A tyrosine set between a leucine and a run of three aspartates is the most distinctive residue of this site on a histidine kinase from Saccharospirillum. Its acidic loop lies beside a short helix that presents proline, valine, leucine and histidine to a 66-residue minibinder.

Target sequence, possibly a single domain of the kinase: MKSINRDTLEDWLAEKDIRYYLCKDCDGLHLSETEENIGVLESRLLLESGLVIVSTELSVRPSAVLPLHGSMQLINFDNPLVKVGLSLYDDDVPRLVISGALPTNGLEADYFIQYLEQVLSATRLVLDHATQMDVLLLDELERDTPDGDALH

Starting binder: RKRRMLSRANRIELDELLSRLVDFHRHGGPADEIFATLDRFAEITKNSPALQELAGEYYAYWRAQQ

Modelled complex:
């Protein structure tokens, strides 16, 4: 049975013309198209412990932590292909993390691509929901002036 | 920039505190229990500037409800 590694994932993504780039500071593949959405800090394909993990992280306003926590059960119930959770850090803004995982044992290109497409579609629905809730931290609107006079 | 997650014990307690704050927001509660919950929230998040700012917002909100 063939071992799945990062080169395997790169080949599969390239075969289907899915844009990605390598992160110098991590072992993941960044999914370029998903990262182009406003509110997405990063979207990565990761290999860990016999799993392929698709993980998309949204930047959320700190004030959104409570309403998101209160809605988390419903969000997860409505989106069965993914896990959605809040990641809280000592030194960074909160993130809403949307992830799905697929075992690598026996994994083939066509199944992986079908799974990836479904997870990214579910991720987009969660992103749309988060946008409707007005919970995303949209730093780009507050920092759209290059000369820095928007820093208030 | 390296992100550092809260310890596992703190993440578990934080989840409980947030659930209590959601309940207080939805149904109300005794002021002493609410502010004891906020005091604990502020203590376990003391090393997180973003969560400390959030704690300040929670204090302001619940003080205004009294």
């Amino acid at each position: 049975m063939k071992s799945i590694n990062r080169d395997t994932l790169e080949d599969w993504l390239a075969e289907k013309d899915i844009r990605y780039y390598l992160c110098k500071d991590c072992d993941g593949l960044h999914l370029s198209e998903t990262e182009e959405n406003i509110g997405v800090l990063e979207s990565r394909l990761l290999l860990e412990s016999g799993l392929v993990i698709v993980s998309t992280e949204l930047s959320v306003r700190p004030s959104a932590v409570l309403p998101l926590h209160g809605s988390m059960q419903l969000i997860n119930f409505d989106n069965p292909l993914v896990k959605v959770g809040l990641s809280l850090y000592d030194d960074d803004v909160p993130r809403l993390v949307i992830s799905g995982a697929l075992p690598t044992n026996g994994l083939e290109a066509d199944y992986f691509i079908q799974y990836l497409e479904q997870v990214l579609s579910a991720t987009r629905l969660v992103l749309d929901h988060a946008t409707q809730m007005d919970v995303l931290l949209l730093d780009e609107l507050e920092r759209d002036t290059p000369d820095g006079d928007a820093l208030h | 920039r390296k992100r550092r997650m809260l310890s596992r014990a703190n993440r578990i307690e934080l989840d409980e505190l947030l659930s209590r704050l959601v309940d207080f927001h939805r149904h109300g509660g005794p002021a002493d229990e609410i502010f004891a919950t906020l005091d604990r929230f502020a203590e376990i998040t003391k090393n997180s500037p973003a969560l400390q700012e959030l704690a300040g917002e929670y204090y302001a909100y619940w003080r205004a409800q009294q």

All structures and effects described here come from comparing computational predictions, and none is measured.

In the starting design, the binder's N-terminal loop runs along target Tyr89 and Asp90, while its first and third helices cover target Pro62, Val65, Leu66, His69 and Leu88. Each mutant is built from, and compared with, the best design so far, called the template.

R1H/L6F replaces binder Arg1, which bonds to target Asp91 and Asp92, and Leu6, which rests on target Asp90. The model suggests that the pair greatly enhances recognition of the target, and it becomes the template. His1 only grazes target Asp25, but Phe6 spreads across target Leu88, Tyr89 and Asp90. This broader packing may explain the gain, although neither mutation is tested alone.

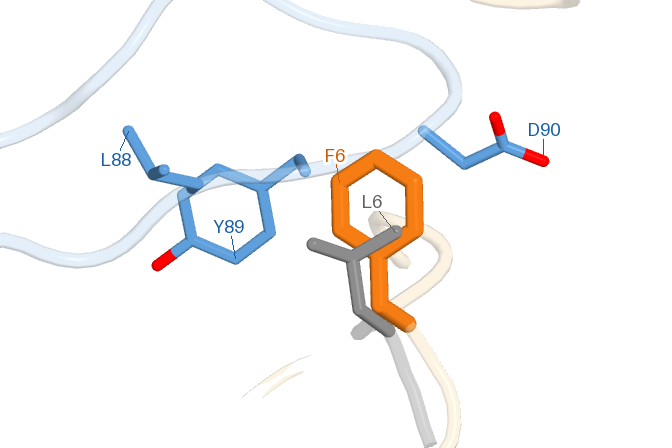
L6F beside target Leu88, Tyr89 and Asp90, with the old side chain gray, the new one orange and target residues blue. These views use one predicted model apiece and draw its polar contacts as dashes; some don't hold up in repeat predictions, and the text doesn't count them.

R4H/F6Y/L14K alters that phenylalanine, together with binder Arg4, bonded to target Asp90 and Asp91, and Leu14, at the edge of target Leu88. This mutant is predicted to be a far weaker binder than the template. It cannot be placed reliably on the target; losing the Asp90 salt bridge and bringing polar groups near Leu88 are both plausible causes.

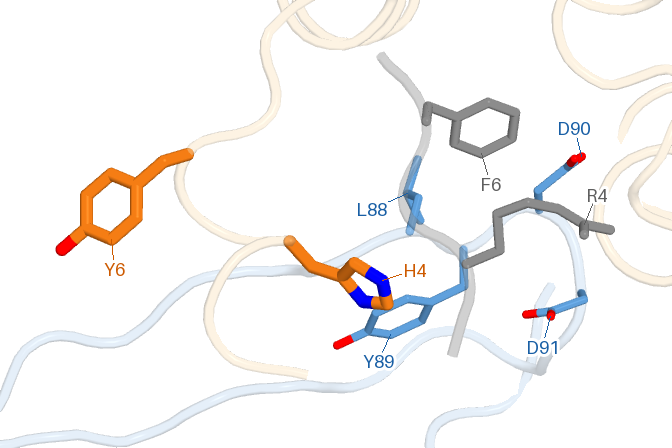
R4H and F6Y, laid onto the template's pose, with target Leu88 to Asp91.

In L18I/N47H/W62G, binder Leu18 starts against target Val65, Leu66 and His69, whereas binder Asn47 and Trp62 scarcely reach the target. The expected effect on affinity is detrimental. Ile18 keeps the same partners, so the contacts do not explain the decline, though glycine and a β-branched residue could both weaken their helices.

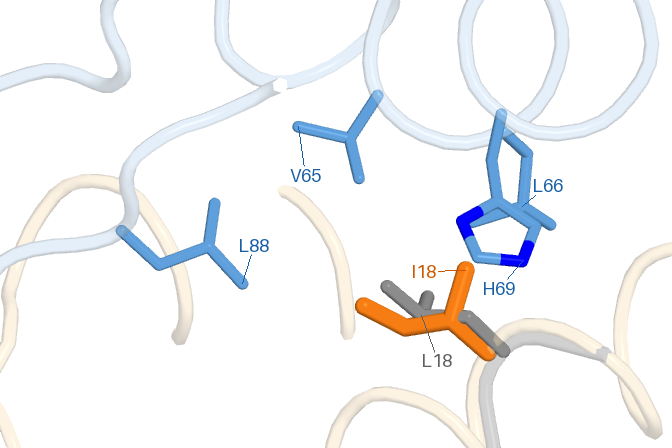
L18I among target Val65, Leu66, His69 and Leu88.

R3M/D15T/L51K changes two marginal binder contacts along with Arg3, which forms salt bridges with target Glu42 and Glu57 and lies against Tyr89. In the prediction, these mutations strongly destabilize the complex. No dependable binding mode emerges, perhaps because the salt bridges disappear just as a lysine enters largely nonpolar surroundings.

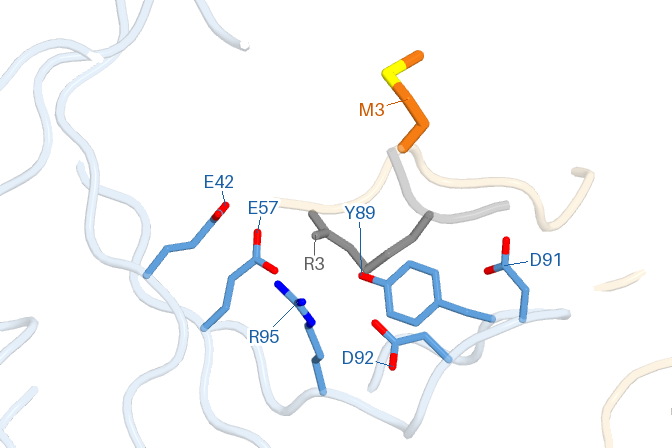
R3M, laid onto the template's pose, near target Glu42, Glu57, Tyr89 and Arg95.

M5R/Y58E puts charges in place of binder Met5, on target Tyr89, and binder Tyr58, on target Leu66. Modelled binding moves upward, and both mutations are carried forward. Each new residue keeps its predecessor's partner, while binder Ala50 and Glu53 gain contact with target Pro62. The benefit may come from a better seating of the third helix.

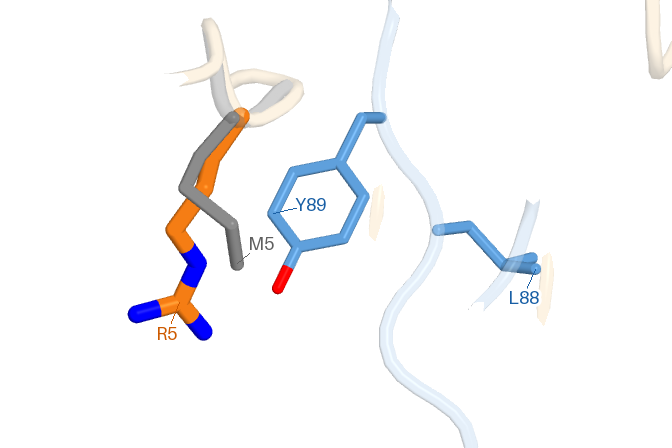
M5R next to target Leu88 and Tyr89.

R3Y/L51F substitutes aromatic rings for binder Arg3, paired with target Glu57, and Leu51, which touches target Leu88. According to the prediction, this makes the binder worse at holding the target. Tyr3 trades the salt bridge for a hydrogen bond to target Asp92, and Phe51 extends to target Val65. Either the lost charge or the added bulk could be responsible.

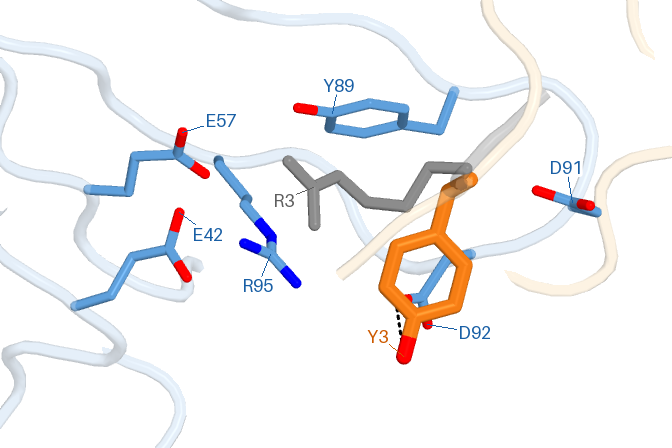
R3Y with target Glu42, Glu57, Tyr89, Asp92 and Arg95.

R3Q/S19A/A50G changes the same arginine, plus binder Ser19, hydrogen-bonded to target His69, and Ala50, on target Pro62. The model suggests that the combination severely hinders recognition. Gln3 retains only target Tyr89, and Ala19 and Gly50 hardly reach their partners. New contacts around target Leu88 apparently cannot offset losses spread so widely.

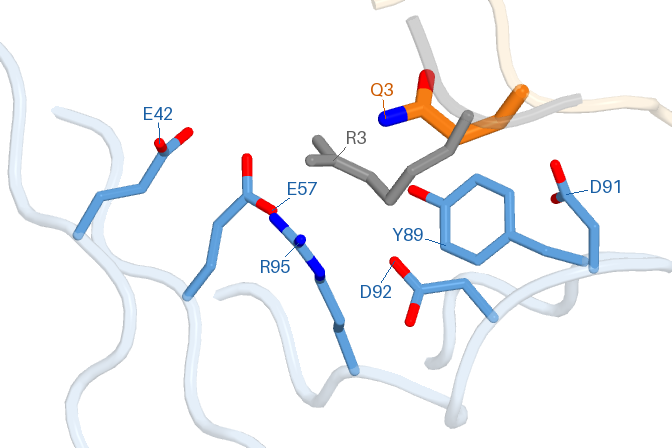
R3Q with target Glu42, Glu57, Tyr89, Asp92 and Arg95.

F6W/E58Y enlarges binder Phe6, which spans target Leu88 to Asp90, and returns Glu58, on target Leu66, to tyrosine. The mutant is computed to be much the weaker binder. Tyr58 still meets Leu66, but Trp6 touches only target Tyr89, and binder Arg4 loses its backbone pairing with Asp90. The indole may be too large for the two loops to stay aligned.

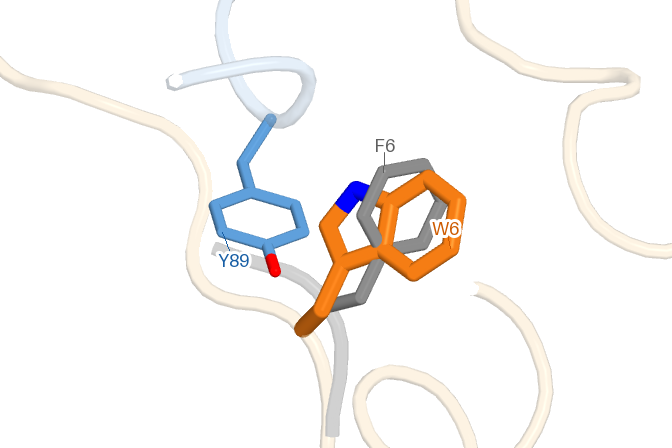
F6W beside target Tyr89, with the old binder laid onto the new pose.

R4N/D15W/L18D affects binder Arg4 at target Asp90, Asp15 at the fringe of target His69, and Leu18 on the target helix. The predicted effect on affinity is highly detrimental. The model finds no trustworthy placement. A carboxylate facing target Val65 and Leu66 would be costly to bury, and the loss of Arg4 may compound this.

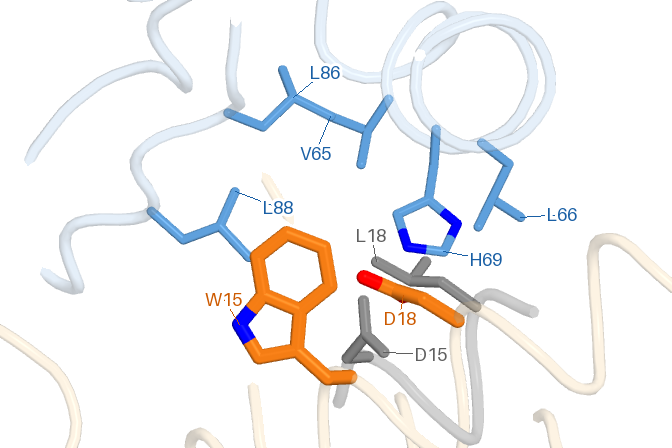
L18D and D15W near target Val65, Leu66, His69, Leu86 and Leu88.

R26K/S48D exchanges binder Arg26 and Ser48, which hydrogen-bond to the target backbone at Gly70 and Tyr89, respectively. The pair greatly destabilizes the modelled complex. Both bonds vanish, and binder Arg3 releases target Glu57, Tyr89 and Arg95. Repulsion between the new aspartate and target Asp90 is a likely contributor.

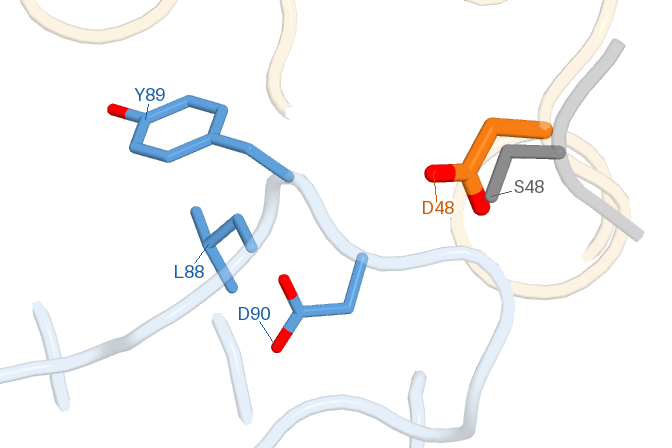
S48D facing target Leu88, Tyr89 and Asp90.

L18N/R26Q places amides at binder Leu18, on target Val65, Leu66 and His69, and at Arg26, bonded to target Gly70. Per the model, binding moves neither up nor down appreciably, and the template stays. Asn18 keeps Leu66 and His69, while Gln26 has no lasting partner. The Gly70 bond thus seems dispensable, and position 18 appears to tolerate a neutral polar group.

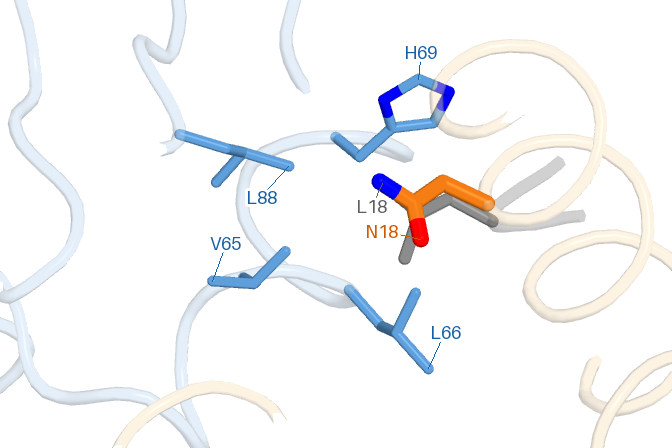
L18N among target Val65, Leu66, His69 and Leu88.

S48N/L54F enlarges binder Ser48, at target Tyr89 and Asp90, and Leu54, over target Pro62 and Val65. The binder is predicted to become worse at holding the target. Asn48 adds a bond to the backbone of target Asp92 and Phe54 reaches target Leu66, but binder Ala50 and Glu58 lose Pro62 and Leu66. The larger residues may gain their contacts by displacing their neighbours.

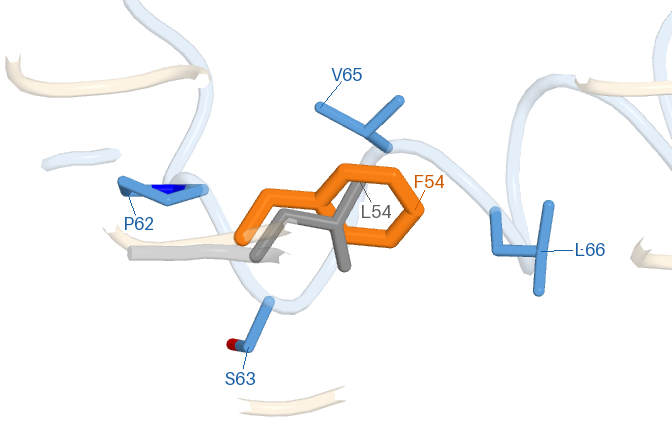
L54F over target Pro62, Ser63, Val65 and Leu66.

R3F/A50L/E57L introduces larger nonpolar surfaces at binder Arg3, paired with target Glu57, at Ala50, on target Pro62, and at the binder's own Glu57, near target Ser63. The model suggests that this hinders recognition. Leu50 adds target Val93 and Pro94, and Leu57 settles on Ser63. Phe3 preserves the arginine's packing without its salt bridge, a loss that may outweigh those additions here.

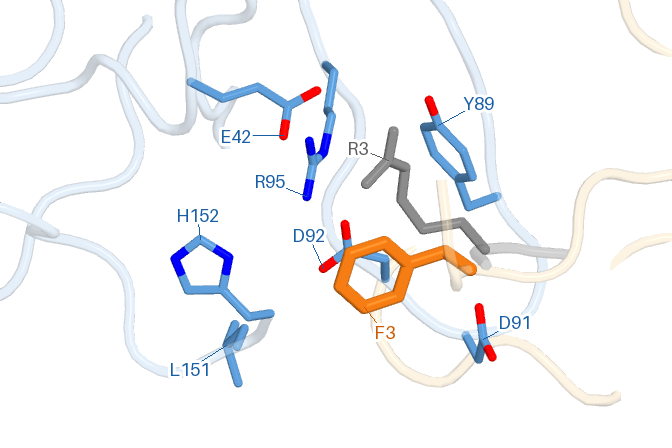
R3F with target Glu42, Tyr89, Asp92 and Arg95.

N47Y/E57I changes binder Asn47 and Glu57, which only skim target Asp90 and Ser63. The mutant is predicted to be about as strong a binder as the template and is not retained. Tyr47 remains peripheral, while Ile57 closes on Ser63, suggesting that extra packing at this rim is worth little.

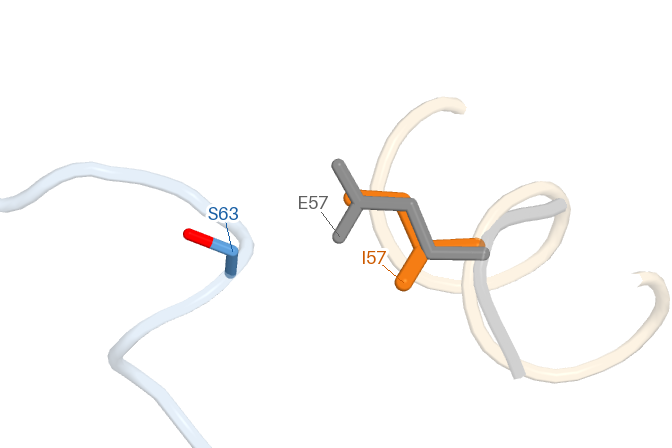
Binder mutation E57I beside target Ser63.

R3K/R4L replaces the adjacent binder arginines that pair with target Glu57 and Asp90. A detrimental effect on affinity is expected. Lys3 merely brushes target Glu48, Leu4 makes no persistent contact, and binder Phe6 and Ser48 lose their hold on target Tyr89. The loop seems to shift away, so a positive charge at position 3 is apparently not enough to secure it.

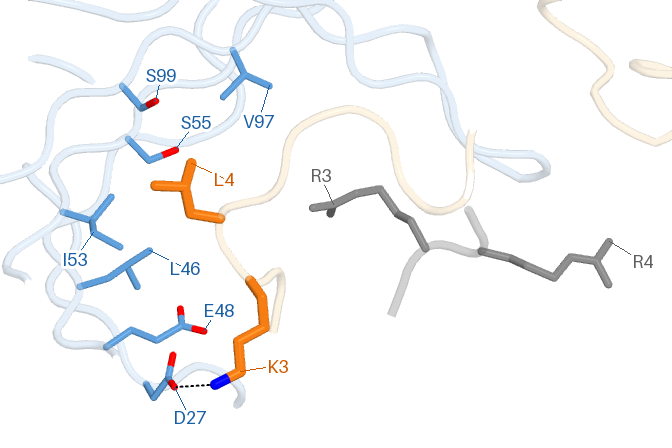
R3K/R4L, with the old binder laid onto the new pose, near target Asp27, Leu46, Glu48 and Ile53.

N47R/S48Y alters binder Asn47, at the margin of target Asp90, and Ser48, bonded to the backbone of target Tyr89. The computed outcome is a less stable complex. Arg47 finds no regular partner, Tyr48 leans on Tyr89 without the hydrogen bond, and binder Arg3 loses its salt bridge and much of its packing. A ring at position 48 probably crowds the target loop.

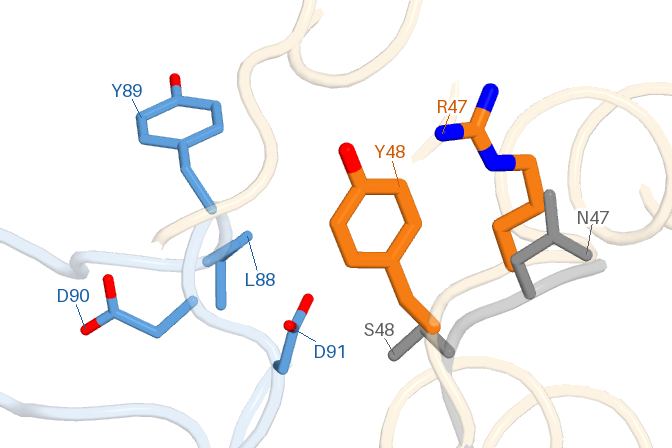
N47R/S48Y alongside target Leu88 to Asp91.

R5V/E58P replaces binder Arg5, on target Tyr89, and Glu58, on target Leu66. Predicted binding moves sharply downward. Val5 still meets Tyr89, but Pro58 leaves the interface and binder Glu53 loses target Pro62. Proline lacks the amide hydrogen that a helix needs, so distortion of the third helix is the likelier cause.

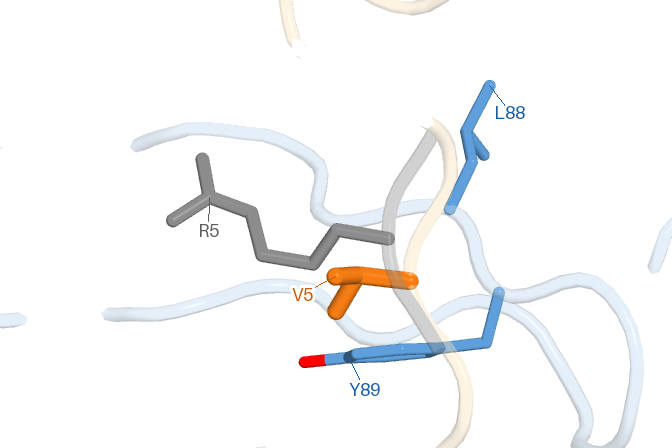
R5V next to target Leu88 and Tyr89.

R5M/F6V/L18M changes binder Arg5 and Phe6, both against the target's Tyr89 loop, and Leu18, on the target helix. According to the prediction, the mutant is better at holding the target, and it becomes the template. Met5 keeps Tyr89, Val6 pairs its backbone with that of target Leu88, and Met18 exchanges target Val65 for Leu88. Binder Arg11 and Leu14 also close on Leu88, with Arg11 bonding to the backbone of target Leu86. A compact valine and a flexible methionine may together permit this closer fit.

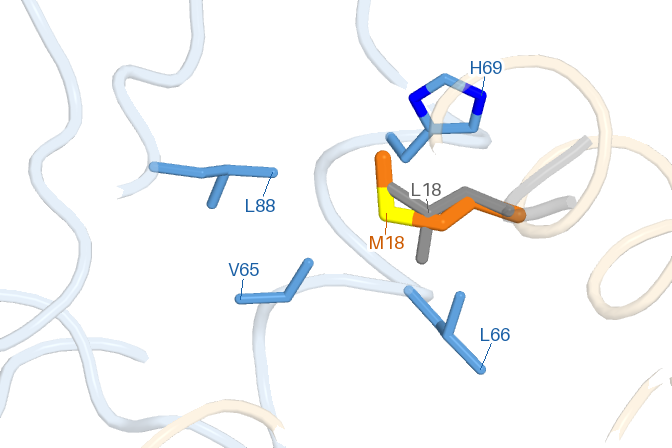
L18M among target Val65, Leu66, His69 and Leu88.

R3Y/A50M replaces binder Arg3, now paired with target Glu42 and Glu57, and Ala50, between target Pro62 and Pro94. The modelled stability of the complex is essentially unchanged, and the template is kept. Tyr3 lies against target Tyr89, Asp91, Asp92 and Arg95, and Met50 touches target Pro62 and Val93. In this background, packing and relief of repulsion from Arg95 may balance the lost salt bridges.

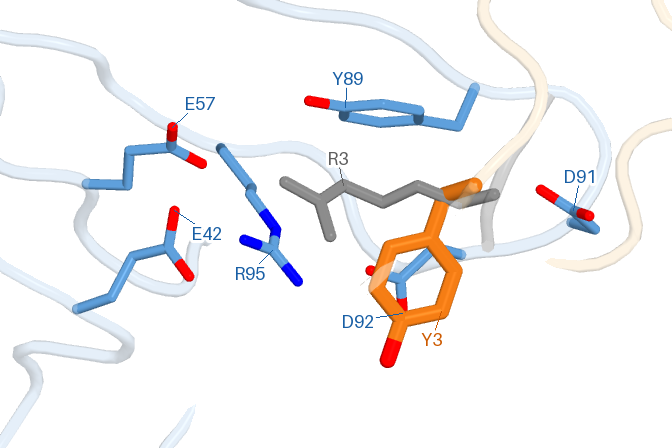
R3Y with target Glu42, Glu57, Tyr89, Asp91, Asp92 and Arg95.

The best design of the series is therefore the R5M/F6V/L18M mutant, which differs from the start by R1H/L6V/L18M/Y58E and is predicted to bind far better, with a confidently modelled interface.

Its sequence: HKRRMVSRANRIELDELMSRLVDFHRHGGPADEIFATLDRFAEITKNSPALQELAGEEYAYWRAQQ

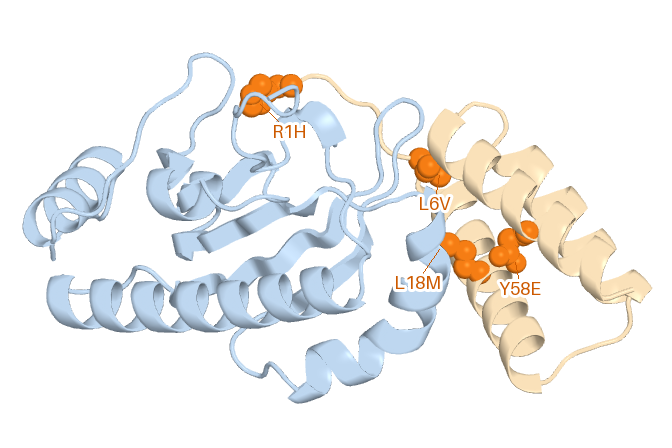
The whole final complex, with the target pale blue, the binder pale orange and side chains that differ from the start as orange spheres.

The predictions favor a binder whose N-terminal loop lies closely along target Leu88 to Asp92. Binder Arg4 supplies backbone pairing and a salt bridge at Asp90, and every mutant lacking it fares worse, though always with other mutations present. Arginine also suits binder position 3, facing target Glu42 and Glu57, although tyrosine is tolerated in one combination. Methionine or arginine at position 5 covers target Tyr89, and position 6 does well with valine or phenylalanine. At binder position 48, a small serine that bonds to the target backbone is preferred.

On the binder's helices, the predictions favor nonpolar cover for target Pro62, Val65, Leu66 and Leu88, supplied by binder Leu14, Met18, Leu21, Val22, Ala50, Leu51 and Leu54, with Ser19 bonding to target His69 and Glu58 resting on target Leu66. Binder positions 26, 47 and 57 appear more permissive. As far as combined mutations allow a judgment, the features to avoid are acidic residues at 18 or 48, lysine at 14 or 51, tryptophan at 6, extra bulk at 48, 51 or 54, and proline or glycine within the third helix.